# Editing a minibinder against a DUF2190 family protein

The binder covers an exposed strand and the neighbouring, largely hydrophobic surface of a DUF2190 family protein from a Verrucomicrobiaceae bacterium. In the starting design, an 88-residue minibinder, the fourth strand pairs with that target strand, while the third strand and third helix rest alongside. Every structure and binding effect described here is computed, not measured.

Target sequence: MVTKEGLTDLLATEAAEGILVDAAGVAIASASALPFGAVIRSDDPDGLSTVALPGYDGILELKCHSAAGTINKGTLLVSHGNGTVKADSGTGVRVVVGRAMEAGANNMLLKAILFSIPIIYTS

Starting binder: SLRNIVRIEARGEVYEITPEEFRESREEFREFLRELVREAGGSDRLFDVLFENIAQALSLPEEYEFEMDIKIEGNKANGILRIRRRRN

Co-folded model of the target and the binder:
Amino acid sequence: MVTKEGLTDLLATEAAEGILVDAAGVAIASASALPFGAVIRSDDPDGLSTVALPGYDGILELKCHSAAGTINKGTLLVSHGNGTVKADSGTGVRVVVGRAMEAGANNMLLKAILFSIPIIYTS
Amino acid sequence: SLRNIVRIEARGEVYEITPEEFRESREEFREFLRELVREAGGSDRLFDVLFENIAQALSLPEEYEFEMDIKIEGNKANGILRIRRRRN
């Protein structure tokens, strides 16, 4: 990760590489929020951030939640909180954002793909 | 510096729209994008995702600079947003 600079408190405080964000660059707060994209690069001192949109053509890294536990390769990933991901539980209100391309663990920057069309479960 | 623009590539053509143009022609752009996605082979669901993303970027507060680049091929869109706050 390149040193970050001030995408308004929006990027500098919460939007490190691998974080799911809203359009203003703020980490999404809940599992039910539809992410605008994921930060793939933060440049300092320019303060420029690059956000991959759903369907980004390539493997990127998504930040695993501090309590995500073990994530198996190939597992669907859901938004968890503070812009992080965890393995899909298969139930409840959630947004499936992509798929793990390697095994993951707590706090890991996990290689993944983003789906072009996130899967939204409303209940 | 960033130009505050969305660039959309589809079927070998590049289309551009600015926040000012979007404010003046939101519904015209919506229908244009719907047809562009359809012509590229994309689904209505892809259109919904793209329009939401594009509209959000074009509605960013004035203190932000951005450039968004999207390429549509079939039922996929490859896109990135480059963004920063002017005051930094």

Each candidate is made from the best design so far, called the reference, and compared with it. All edits are in the binder.

1. V49F enlarges Val49, a third-helix residue resting on target Pro54. The edit is predicted to be damaging and is dropped. No reliable bound arrangement emerges, so contacts cannot explain the loss, though the ring may be hard to accommodate in the starting design.

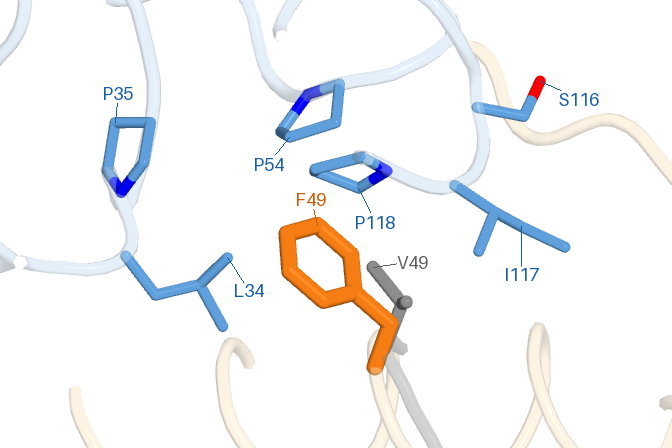
V49F near target Leu34, Pro54 and Ile117, with the old side chain gray, the new one orange and target residues blue. Throughout, dashed lines are the polar contacts of just the one model drawn; a bond that most other predictions lack is treated as absent in the text.

2. G79A, I83L and R85K alter the fourth strand. Gly79 and Ile83 form backbone hydrogen bonds with target Leu53 and Ser49, respectively, while Arg85 grazes target Leu7. This candidate is predicted to bind far worse and has no dependable placement. A methyl group at position 79 could disturb the strand pairing, but that edit is not isolated.

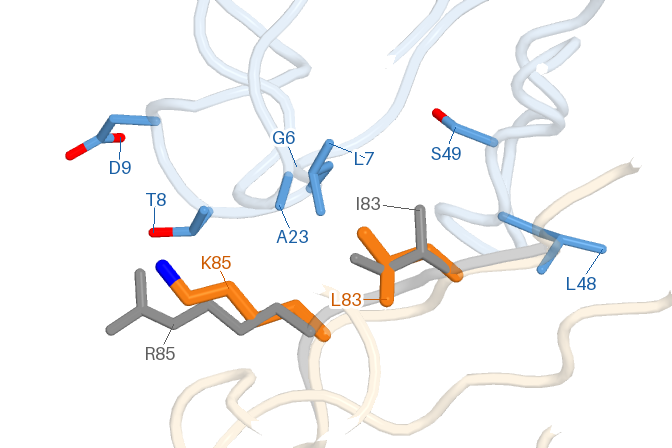
I83L and R85K laid onto the reference pose, near target Leu7, Asp9 and Ser49.

3. L81V shortens Leu81, which lies against target Phe36 and pairs its backbone with target Val51. The edit is predicted to be advantageous, and the candidate becomes the reference. Val81 keeps those interactions and also packs against target Val51, while binder Tyr64 shifts from target Leu10 to Ala24. Valine's compact, beta-branched side chain favors strands and probably fits this spot more neatly.

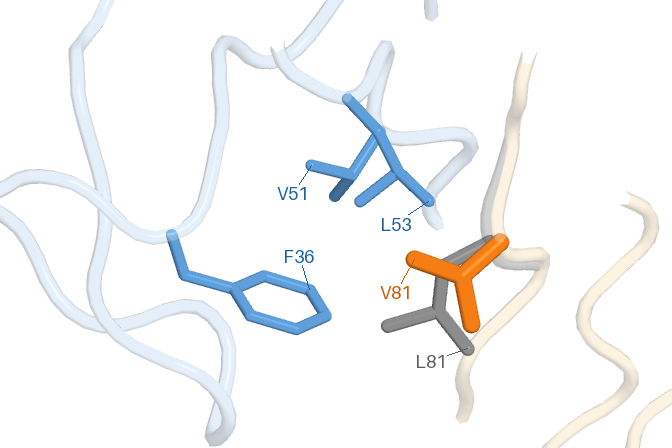
L81V beside target Phe36, Val51 and Leu53.

4. S43G, I80A and R84A all trim side chains. Ser43 skims target Ile117, Ile80 sits on target Thr50 and Tyr56, and Arg84 lies along target Asp46 to Leu48, forming a salt bridge with the aspartate. By the score, the candidate is far inferior. Its position on the target is uncertain, plausibly because the strand gives up both packing and charge pairing.

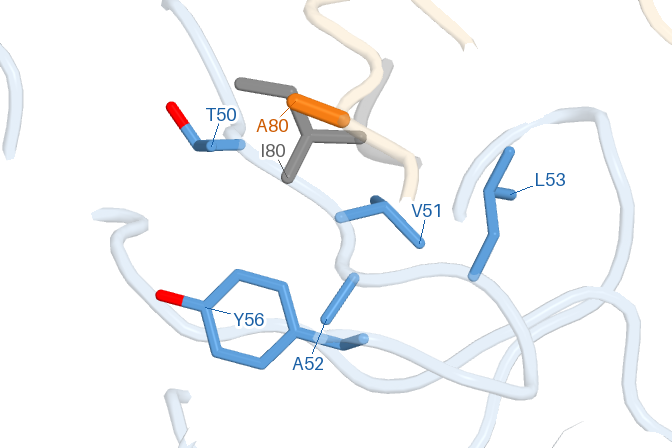
I80A overlaid on the reference pose, near target Thr50 and Tyr56.

5. V49L, M68E, N75Q and R84I come together. In this reference, Val49 contacts target Ile117, which binder Asn75 only brushes. Met68 covers target Phe36 and Leu53, and Arg84 pairs with target Asp46. The set is predicted to be severely damaging, and no convincing complex forms. Placing glutamate against hydrophobic residues is one likely cost, and removing the salt bridge is another.

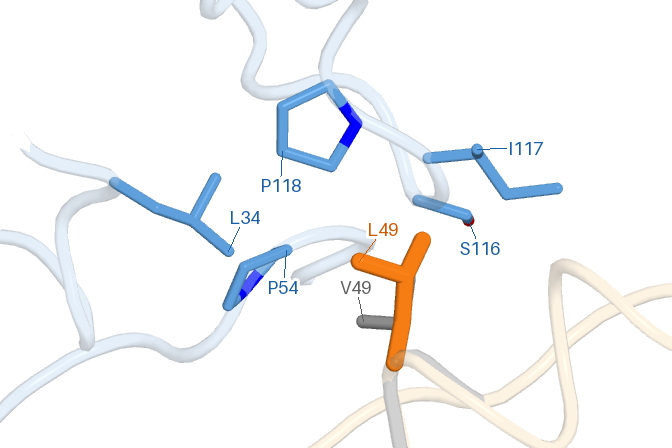
V49L laid onto the reference pose, near target Leu34, Pro54 and Ile117.

6. The edits are L60M, N75Y, G79A and R84Q. Loop residue Leu60 touches target Ala23 and Ala24, Asn75 grazes target Ile117, Gly79 bonds to the backbone of target Leu53, and Arg84 pairs with target Asp46. Predicted binding is much worse, with no settled pose. Both candidates carrying G79A fare badly, which suggests little room there, although the lost arginine could matter as much.

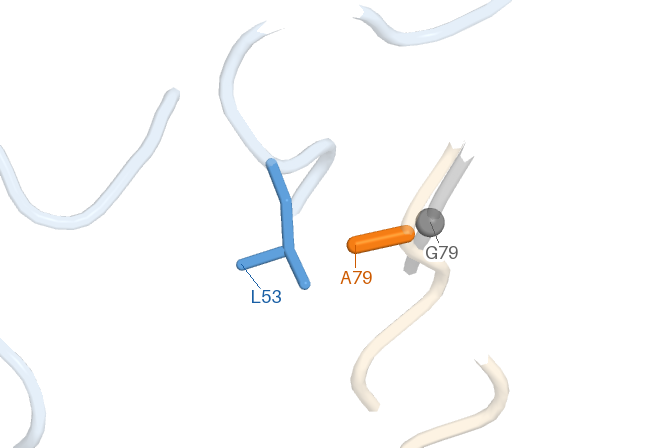
G79A superimposed on the reference pose, beside target Leu53.

7. Y64W, A77S and I80R change the binder's sheet. Tyr64 rests on target Ala24, Ala77 lightly meets target Pro54 to Tyr56 and Ser116, and Ile80 covers target Thr50 and Tyr56. The candidate is inferior by the score. Trp64 moves to target Thr13, the Ser77 backbone bonds to target Ser116, and the third helix gains packing on target Ile117 and Pro118. Arg80 keeps target Thr50 but loses Tyr56, which may outweigh those gains.

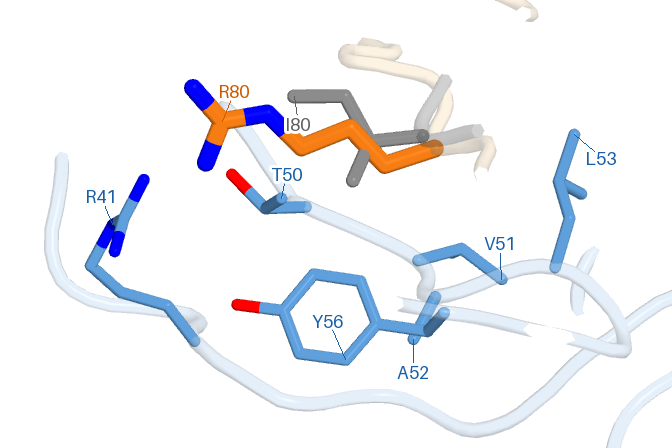
I80R near target Arg41, Thr50 and Tyr56.

8. V49F, N53A, V81I and I83Y span helix and strand. Val49 touches target Ile117, Asn53 and Val81 both meet target Phe36, and Ile83 lies against target Ala24 and Ser49. Together the edits are predicted to be strongly damaging. The binder cannot be placed reliably, perhaps because added bulk at positions 81 and 83 holds the paired strands apart.

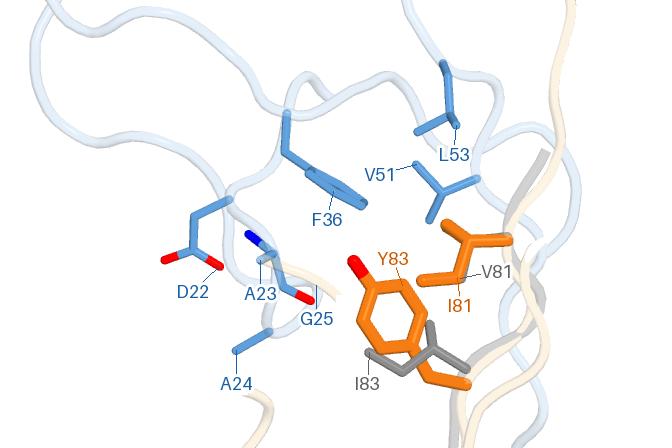
I83Y and V81I overlaid on the reference pose, near target Ala24, Phe36 and Val51.

9. This candidate carries L2F, L60F, M68I and R84P. Leu2 contacts target Leu48, Leu60 covers target Ala23 and Ala24, Met68 meets target Phe36 and Leu53, and Arg84 pairs with target Asp46. It is predicted to bind far worse and lacks a credible bound structure. Proline is a natural suspect, since it has no backbone NH and tends to distort strands.

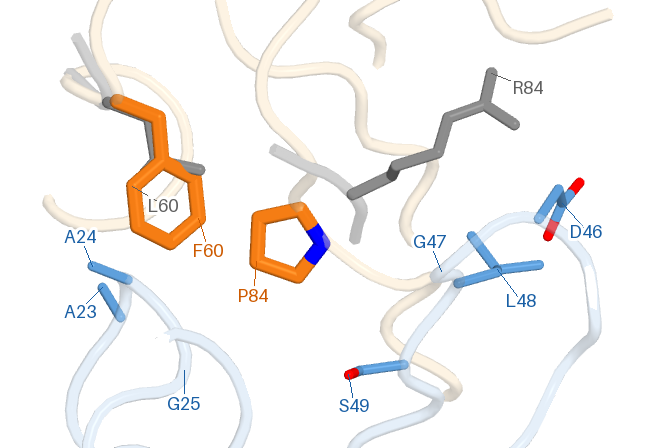
L60F and R84P laid onto the reference pose, near target Ala24, Asp46 and Leu48.

10. N53E, I80F and V81F introduce a charge and two rings. Asn53 touches target Phe36, Ile80 sits on target Thr50 and Tyr56, and Val81 fits against target Phe36 and Val51. The result is far inferior by the score, with no trustworthy pose. Given that valine outperforms leucine at position 81, phenylalanine may be too large there.

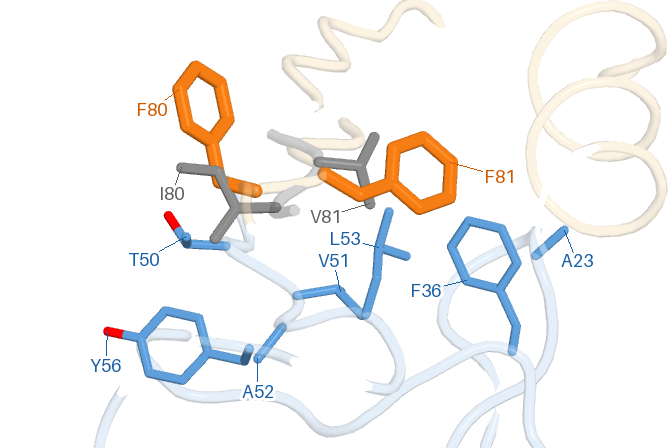
V81F and I80F superimposed on the reference pose, near target Phe36, Val51 and Tyr56.

11. V49F is tried alone again, now with Val81 in the binder and Val49 resting on target Ile117. The edit is predicted to be tolerated, with no clear change, and the reference stays. Phe49 reaches target Leu34, Ile117, Pro118 and Ile120. Binder Leu46 and Asn78 also gain packing on target Ile117 and Tyr56, respectively. The contrast with candidate 1 suggests that L81V lets the ring fit, though the broader contact brings no evident benefit.

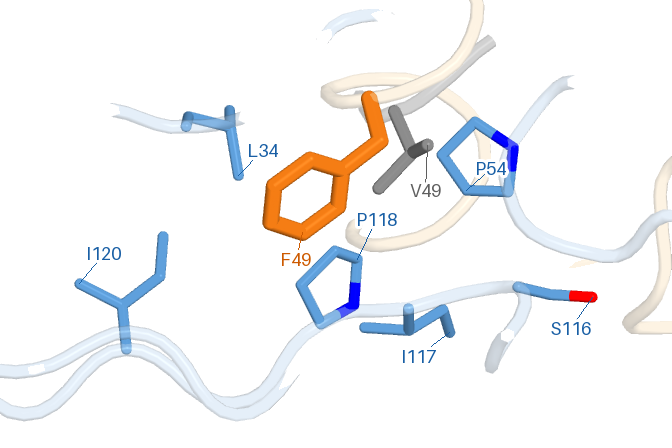
V49F among target Leu34, Ile117, Pro118 and Ile120.

12. V49E puts an acid where Val49 meets target Ile117. Binding is predicted to be far worse, and the complex is poorly defined. A carboxylate on this nonpolar patch would probably shed water without finding a compensating partner.

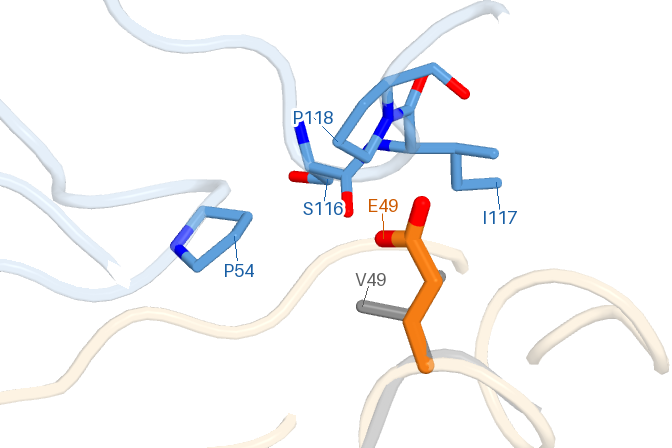
V49E overlaid on the reference pose, near target Pro54, Ile117 and Pro118.

13. N53Y replaces Asn53, which leans on target Phe36 from the third helix. This single edit is predicted to be very damaging. No reliable pose remains to inspect, but a rigid ring may not fit between the helix and the target.

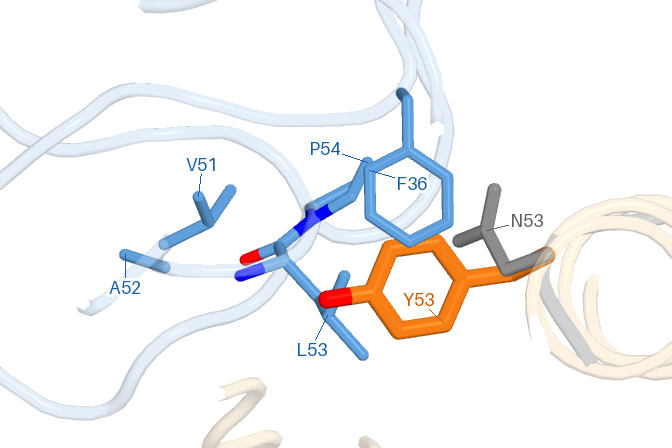
N53Y laid onto the reference pose, near target Phe36, Leu53 and Pro54.

14. I70V removes a methyl group from Ile70, a third-strand residue touching target Leu53. The edit is predicted to be tolerated, with essentially no change, and is not kept. Val70 only just reaches target Leu53, while binder Lys76 and Asn78 gain packing on target Asp57 and Tyr56, respectively. Either the weakened contact matters little or those gains offset it.

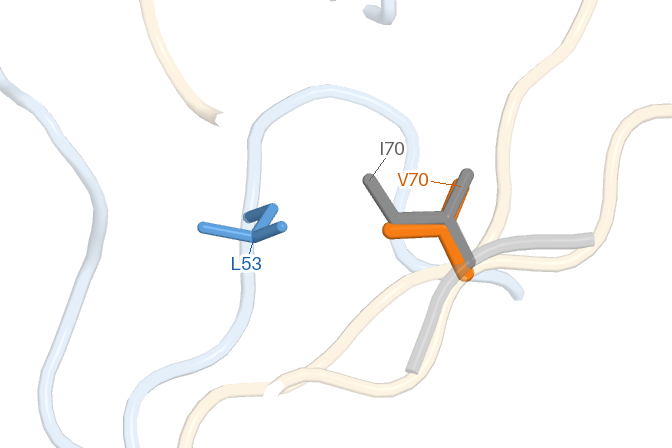
I70V beside target Leu53.

15. V49F is combined with A77K and I83M. Val49 contacts target Ile117, Ala77 skims target Pro54 to Tyr56 and Ser116, and Ile83 rests on target Ala24 and Ser49. The candidate is predicted to bind better and becomes the reference. Phe49 again spreads over target Leu34, Ile117, Pro118 and Ile120. Lys77 hydrogen-bonds to the backbone of target Pro54, and its own backbone bonds to target Ser116. Met83 retains target Ala24 and the backbone bond to Ser49, but no longer packs on that serine. Binder Tyr64 bonds to the backbone of target Ala24 as binder Leu60 leaves it. Since V49F alone is neutral in this background, the gain probably requires Lys77, Met83 or both.

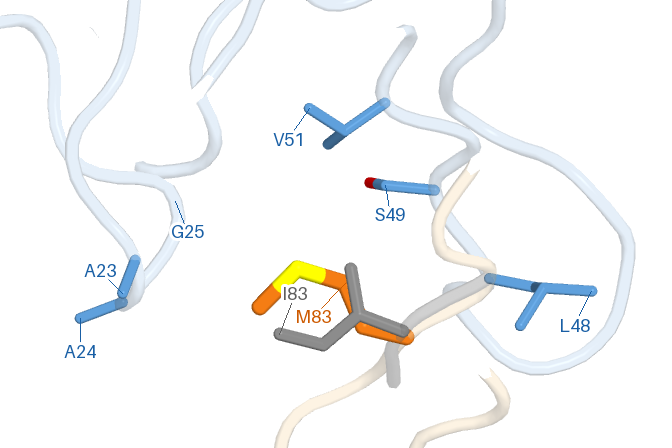
I83M near target Ala24, Ser49 and Val51.

16. R45E, N53Q, A55V and A57L all lie in the third helix. Arg45 rests on target Ile117, Asn53 now only brushes target Phe36 and Pro54, and neither alanine has a steady target contact. Superior by the score, this candidate becomes the reference. Gln53 packs against target Phe36 and hydrogen-bonds to its backbone, and Leu57 reaches the same residue, replacing binder Gln56 there. Glu45 still touches target Ile117, while Val55 has no steady partner. Binder Phe49 trades target Ile120 for Pro54, and binder Leu60 regains target Ala24 as Tyr64 loses its bond there. Better enclosure of target Phe36 is the likely benefit, though no edit is isolated.

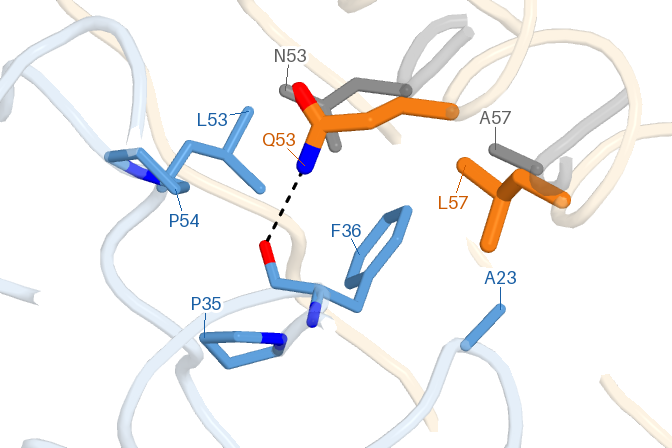
N53Q and A57L near target Ala23, Phe36 and Pro54.

17. L46D, F49L and Q53R rework the same helix. Leu46 lies on target Ile117, Phe49 covers target Leu34, Pro54 and Pro118, and Gln53 bonds to target Phe36. The combination is predicted to be heavily damaging. Asp46 of the binder scarcely reaches the target, Leu49 settles on target Ile117, and Arg53 touches target Phe36 and Pro54 without the hydrogen bond. Binder Leu57 and Ile70 lose their packing, and Lys77 loses its bond to target Pro54. New polar contacts, including a salt bridge from binder Lys76 to target Asp57, apparently cannot compensate.

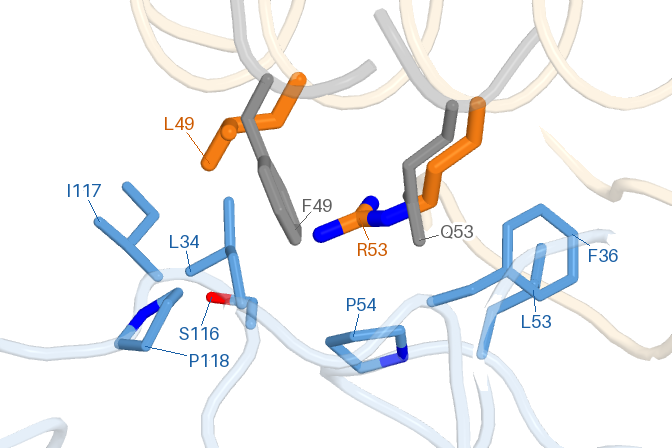
F49L and Q53R near target Leu34, Phe36, Pro54 and Ile117.

18. Q53L, N78F and R85E replace polar side chains. Gln53 bonds to the backbone of target Phe36, Asn78 packs on target Tyr56 and bonds to the backbone of target Asp57, and Arg85 forms a salt bridge with target Asp9. The candidate is predicted to bind much worse. The new leucine and phenylalanine still touch target Phe36 and Asp57, respectively, but their side chains cannot hydrogen-bond, and Glu85 has no lasting contact. The lost polar interactions, perhaps with repulsion from target Asp9, probably account for the decline.

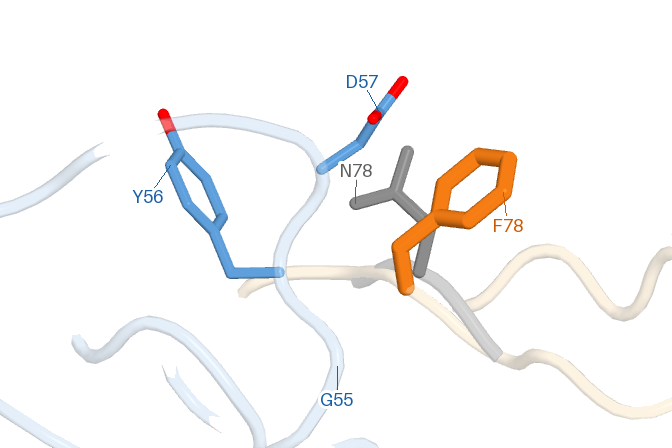
N78F beside target Gly55, Tyr56 and Asp57.

The best design overall is candidate 16, which is predicted to bind far better than the start and has a confidently modelled interface. It carries R45E, V49F, N53Q, A55V, A57L, A77K, L81V and I83M.

Final binder: SLRNIVRIEARGEVYEITPEEFRESREEFREFLRELVREAGGSDELFDFLFEQIVQLLSLPEEYEFEMDIKIEGNKKNGIVRMRRRRN

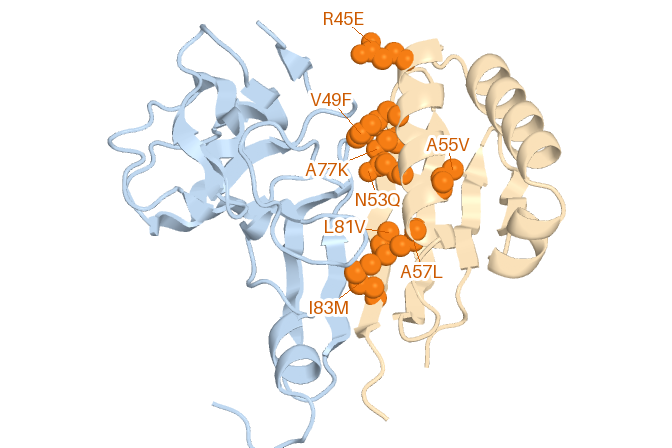
The whole final complex, with the target pale blue, the binder pale orange and side chains that differ from the start as orange spheres.

The predictions favor a binder strand whose positions 79, 81 and 83 pair with the backbone of target Leu53, Val51 and Ser49. Compact valine at 81 is the only improvement shown by a single edit. Evidence from combined edits supports glycine at 79, isoleucine at 80 over target Thr50 and Tyr56, and methionine or isoleucine at 83. At the strand's ends, the favored binder residues are polar: Lys77 and Asn78 donate hydrogen bonds to the target backbone, while Arg84 and Arg85 lie near target Asp46 and Asp9.

Beside the strand, the predictions favor surrounding target Phe36 with the binder's nonpolar Leu57, Met68 and Val81, plus a glutamine at 53 that reaches its backbone. Binder positions 46 and 49 suit hydrophobic side chains facing the patch around target Ile117, although phenylalanine at 49 depends on the rest of the design. The clearest things to avoid are glutamate at 49 and tyrosine at 53. With less certainty, the predictions also disfavor rings or proline in the pairing strand, acids against hydrophobic patches, and edits that remove established hydrogen bonds or salt bridges.